User: The target is a short-chain dehydrogenase/reductase from Actinomycetes, possibly just one domain of it. The site is a strand near its N-terminus, with the neighbouring loops and helices.

Target sequence: MRDLVTAAGDVDILVNNAGIWSTPEPTEQISEATLWASYWANVIAPFLLTGALAPRMARRGHGAIVNIGSITGFIGGDKSALYNSTKAAVHSLTKSWAAEYGPAGVRVNAVAPGPIATERAAESADHVAPVLARIPSRRMSTPDEVAAAVLFLASDEAANIHGAVLSVDGGWAAT

Starting minibinder: MAKLLDAKVTDDGFSLRRRDGRSILTPTRYDPETGALELILNNPDDRRKRIRLFPDGRTEVEEIED

Folding the sequences together gives this model.
Amino acid sequence: MRDLVTAAGDVDILVNNAGIWSTPEPTEQISEATLWASYWANVIAPFLLTGALAPRMARRGHGAIVNIGSITGFIGGDKSALYNSTKAAVHSLTKSWAAEYGPAGVRVNAVAPGPIATERAAESADHVAPVLARIPSRRMSTPDEVAAAVLFLASDEAANIHGAVLSVDGGWAAT
Amino acid sequence: MAKLLDAKVTDDGFSLRRRDGRSILTPTRYDPETGALELILNNPDDRRKRIRLFPDGRTEVEEIED
């Protein structure tokens, strides 16, 4: 981590984007390698990055951290124990880090997307249609809509927003 | 507040670019072959850097063009 801090210098904005999405699998079918990789990318690396960078933001008296969660961090689901648990951890860490670094002017928040319309998701459109029926907006979010929420939370316009988990999910988590 | 010039969410990662002079560090993808988390550092006054963070704690740094 010291090499990363030296290379990165003074970081004003950290976006902890979880990089691993996996197909649904029963708990007993998850390999140990997949388990460790998912926790490394989705939880441990953000934890290490925040531990390395947030104290330095705090000493400068400003900074913003935006974690990428998921609406699945609020709920359980069949064949989803691994992914959902990592996103629940991200939501919890967001609140704890807001408490730790907020006094020094560092804001820590999360965006919790629902389904996002990517090229890969478009190829599976028939399989997602039943899921959309229960979402108030009846549609997926676009990548630009998620990015706009991240930008807002990272911006000075989000003054005094600390520890929020902002759903960008068409209303799914509200229902 | 600076407007995003390029912000994308994909299956592999997320990227964010700003015009307001702030330095941004974003994990952009996970490499399943090495286990590395790849990060992009966007500095307003310097070339971008690619940083690879490995599960064993190693860090690799590379300057990248545009």

How is each mutation judged?

Model: Every structure and outcome here is computed, with nothing measured in a lab. Each candidate carries one new mutation and is compared with the incumbent, the best design so far.

User: Binder L37, on its second strand, only grazes target W40 and A45. Is L37→V predicted to be an upgrade or a downgrade?

Model: An upgrade, so it becomes the incumbent. V37 nestles against target W40, A41 and A45, and binder P27 gains a backbone hydrogen bond with target A18. Valine is compact and suits strands, which probably lets the sheet sit closer to this helix.

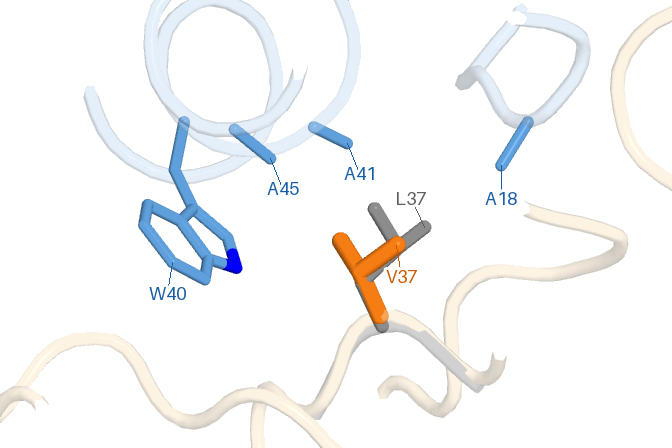
L37→V beside target W40, A41 and A45, with the old side chain gray, the new one orange and target residues blue. Here and below, any dashes link polar atoms that lie close in one sampled model; the description keeps to bonds found in a majority of the models.

User: Binder L5, in the helix, contacts target G19. Characterise the predicted effect of L5→M.

Model: Neutral: modelled binding is about unaltered. M5 lies against a different patch, target L151, A154 and S155, while binder R22 loses touch with target I13. The mutation may simply trade one set of contacts for another.

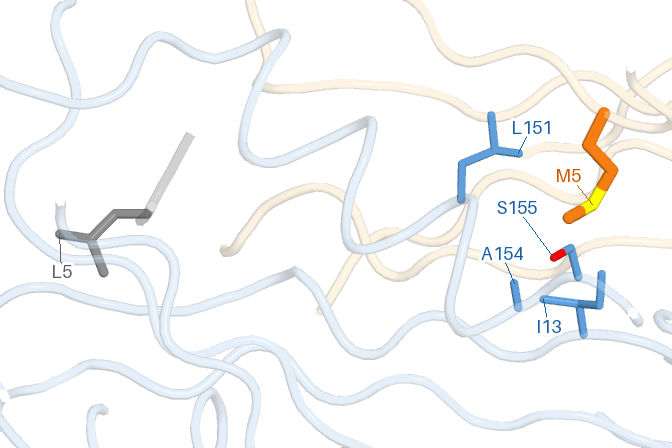
L5→M near target L151, A154 and S155, with the old binder laid onto the new pose.

User: Binder Y30, on the first strand, rests against target I20, A37, W40 and A41. Is Y30→Q expected to bind better, worse or the same?

Model: Worse. Q30 keeps target I20 and A41 and hydrogen-bonds to the backbone of A37, but loses W40. The backbone bond between binder P27 and target A18 also goes. A slim polar side chain is probably a poor substitute for a ring on this nonpolar patch.

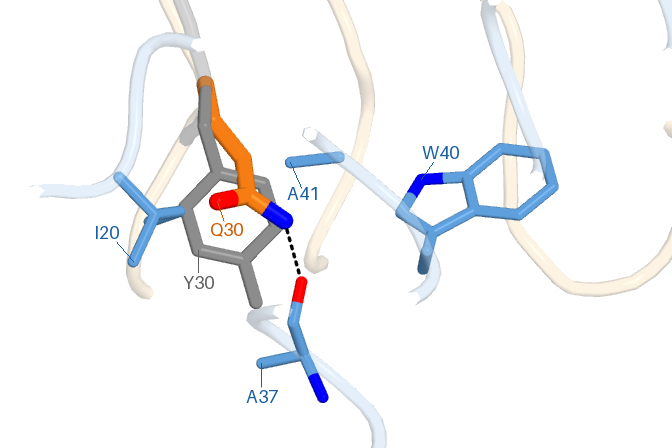
Y30→Q among target I20, A37, W40 and A41.

User: Next door, binder R29 just brushes target A18. Give me a call on R29→P: keep, cut or indifferent?

Model: Cut; predicted binding worsens. P29 makes no lasting contact, and binder P27 loses both its packing and its backbone bond with target A18. Proline lacks a backbone NH and restricts the chain, so it likely distorts this stretch of strand.

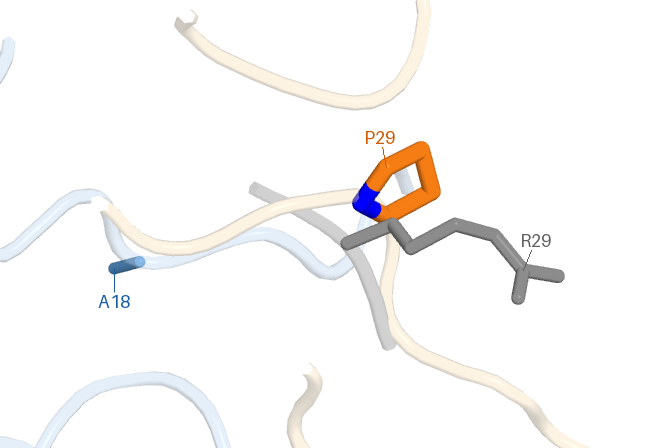
R29→P near target A18.

User: Binder F54, on the third strand, makes only glancing contact with target W40. Would F54→I improve predicted binding?

Model: Probably not; it looks worse. I54 skims W40 just as lightly, so its own contacts don't explain the drop. Binder T26 loses target V15 and binder P27 loses its bond with target A18, hinting that the phenylalanine supports the binder's shape.

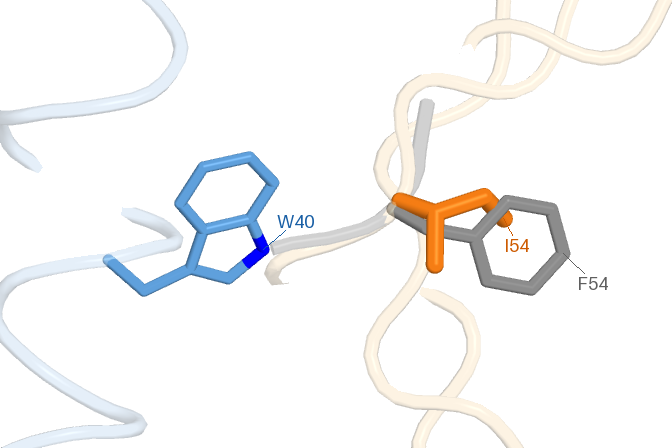
F54→I near target W40.

User: Binder P27, on the first strand, sits against target N16 and A18 and has that backbone bond with A18. Is P27→D an upgrade or a downgrade in the predictions?

Model: Neither; a sideways move. D27 makes backbone bonds with target V15, N17 and A18, and its side chain bonds to the A18 backbone too. The cost of partly burying a charge may cancel the benefit.

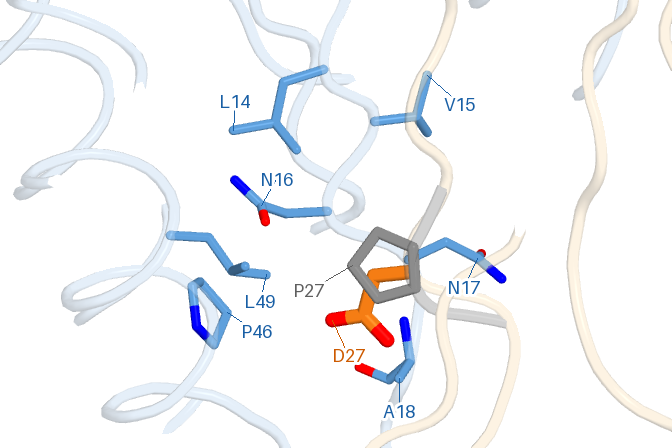
P27→D beside target V15 to A18, with L14, P46 and L49 nearby.

User: Binder L16, in a loop, lightly touches target I13 and S155. What is the expected effect of L16→F?

Model: Neutral: predicted binding hardly moves. F16 meets target V15, V150 and L151, but binder F14 gives up V15 and V150 and picks up V146. The two rings seem to share out much the same surface.

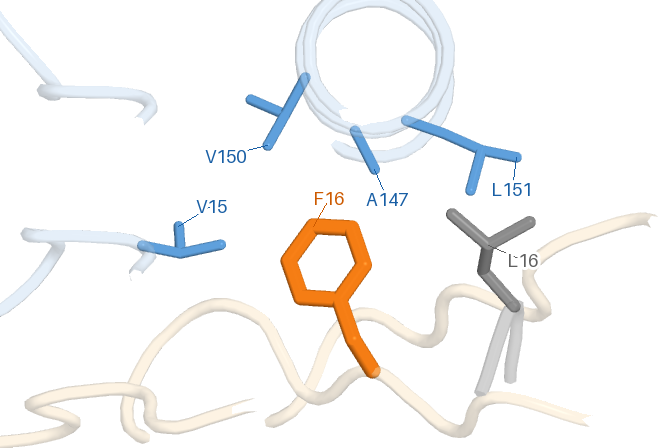
L16→F near target V15, A147, V150 and L151, with the old binder laid onto the new pose.

User: Back to binder P27, against target N16 and A18. Is P27→A predicted to be better than the incumbent, worse or the same?

Model: Better, and it takes over as incumbent, with V37 retained. Binder A27 forms backbone bonds with target V15, N17 and A18. Replacing proline frees an NH and probably extends the strand pairing. Aspartate makes those bonds too without a gain, so the difference is likely that alanine is small and uncharged.

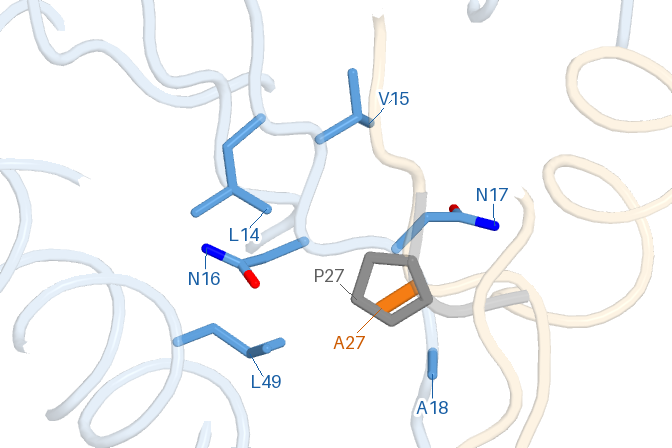
P27→A beside target V15 to A18, with L14 and L49 nearby.

User: Binder T26, just before it, leans on target V15. Keep, cut or indifferent on T26→Q?

Model: Indifferent; computed binding is flat. Q26 leans on the same valine, and binder V9 picks up target D144 to no evident effect. Either side chain seems to cover V15 adequately.

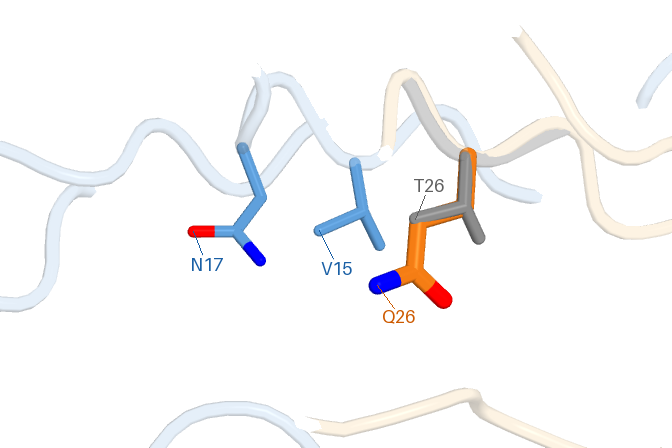
T26→Q near target V15 and N17.

User: Binder S23, at the start of that strand, has backbone bonds with target D12 and I13. Would S23→M make the binder better?

Model: Probably not; the prediction looks unchanged. M23 keeps those bonds and adds contact with target D10. The backbone appears to do the work here, and an acidic neighbour offers methionine little.

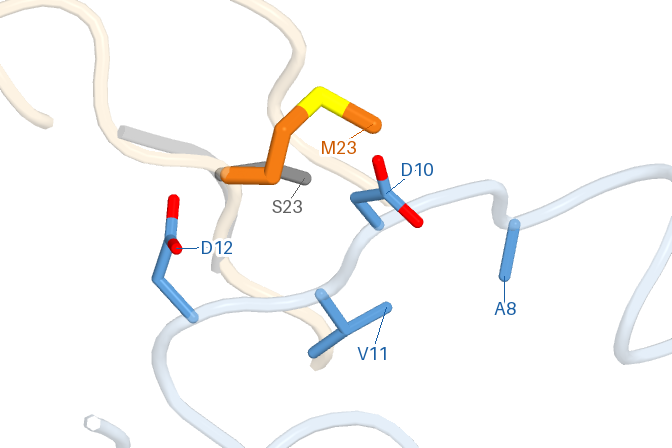
S23→M near target A8, D10, V11 and D12.

User: Binder I24, on the same strand, lies against target I13. Upgrade or downgrade for I24→L?

Model: Neither; it is predicted to be a sideways move. L24 touches the same residue, so the exact branching of this hydrophobic side chain seems unimportant.

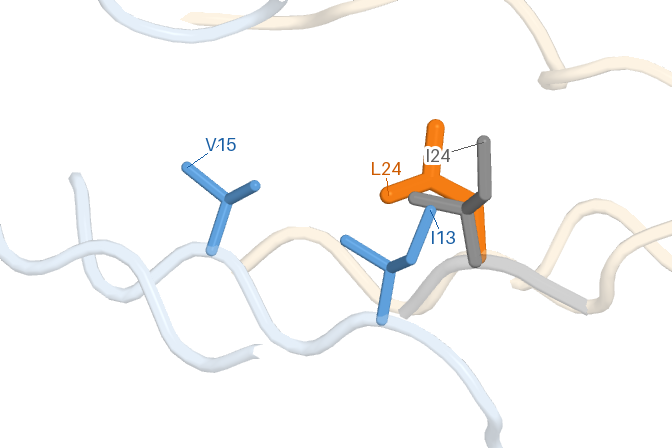
I24→L near target I13 and V15.

User: In the current incumbent, binder L5 has no consistent target contact. Characterise L5→Y.

Model: Neutral: expected binding stays about level. Y5 reaches target I13, L151 and S155. As with methionine, touching this patch brings no gain, perhaps because the binder's helix is only loosely placed.

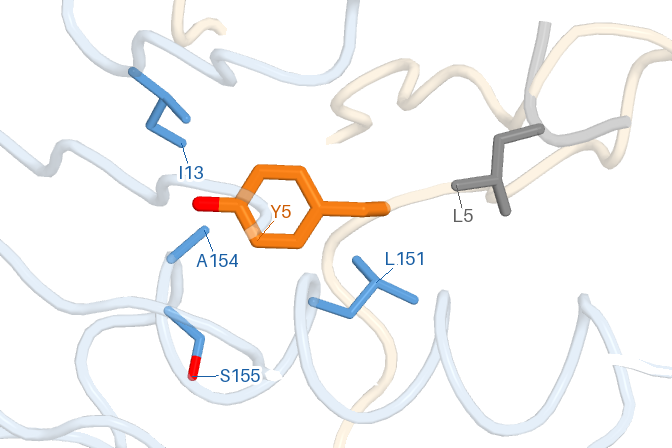
L5→Y near target I13, L151, A154 and S155, with the old binder laid onto the new pose.

User: Binder K8, also in the helix, has no regular partner on the target. Is K8→F better, worse or the same?

Model: The same, as modelled. F8 settles against target A147 and V150. A ring suits those nonpolar residues, so the contacts alone don't explain the lack of improvement.

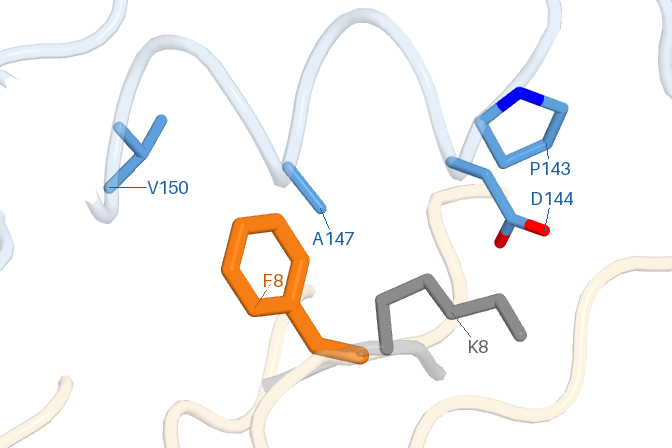
K8→F near target P143, D144, A147 and V150.

User: Binder R29 still only grazes target A18. What's the call on R29→E?

Model: Indifferent; predicted binding is flat. E29 grazes A18 too. Since reversing the charge is tolerated, the earlier loss with proline probably comes from the backbone.

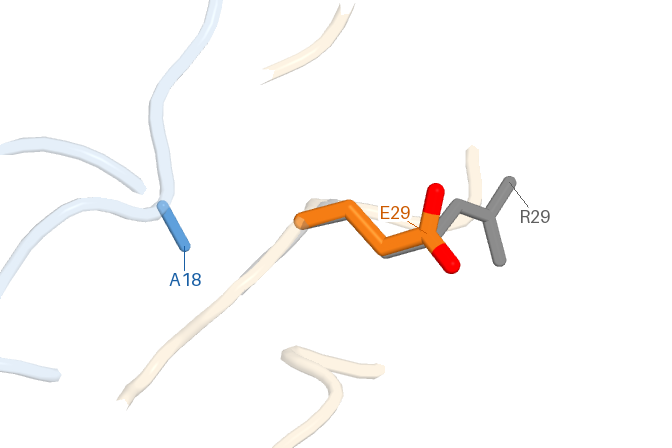
R29→E near target A18.

User: Binder D11, in the helix, forms a salt bridge with target R120 in the starting design but has no stable contact in the incumbent. Would D11→E help?

Model: Probably not; modelled binding looks unchanged. E11 finds no partner either, so the longer side chain presumably just faces solvent.

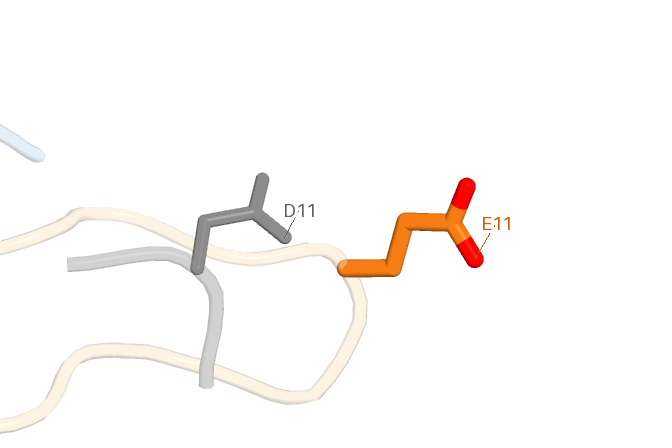
D11→E with the old binder laid onto the new pose and no target residue close enough to draw.

User: Binder T28, on the first strand, skims target N17 and A18. Is T28→I a predicted upgrade or downgrade?

Model: Neither. I28 skims the same residues, while binder Y30 adds contact with target A37. Position 28 seems too lightly engaged for a more hydrophobic side chain to matter.

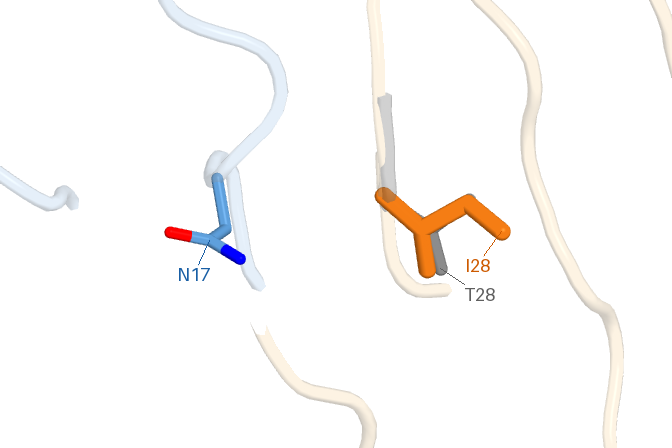
T28→I near target N17.

User: Which design comes out best overall?

Model: The one carrying L37→V and P27→A. It is predicted to bind far better than the starting design, with a confidently modelled interface.

Final sequence: MAKLLDAKVTDDGFSLRRRDGRSILTATRYDPETGAVELILNNPDDRRKRIRLFPDGRTEVEEIED

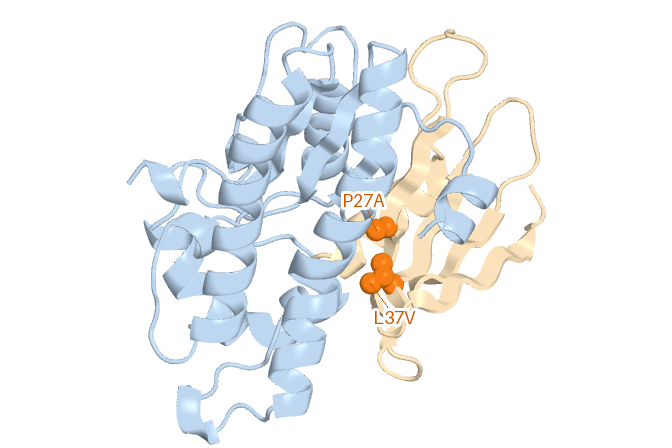
The final complex, with the target pale blue, the binder pale orange and the side chains of L37→V and P27→A as orange spheres.

User: So what does this target want from a binder?

Model: The predictions favour a strand that pairs with the target from D12 to A18, through the backbones of binder S23, L25 and A27. At position 27, small, uncharged alanine does better than proline or aspartate.

They also favour a hydrophobic sheet face against the target's helices, with an aromatic ring at binder position 30 for target I20, W40 and A41, and a compact valine at 37 for target W40, A41 and A45. Binder L39, L41, I51 and L53 extend that face over target L49, A8, L4 and M1, and binder R22 forms a salt bridge with target D156, though no candidate tests these positions.

The changes to avoid are proline in the pairing strand, glutamine for binder Y30 and isoleucine for binder F54. All three predicted losses coincide with losing the backbone bond to target A18. Larger side chains at binder positions 5, 8, 16 and 23 make new contacts without improving predicted binding, so the predictions favour backbone pairing and a snug central fit over added bulk at the edges.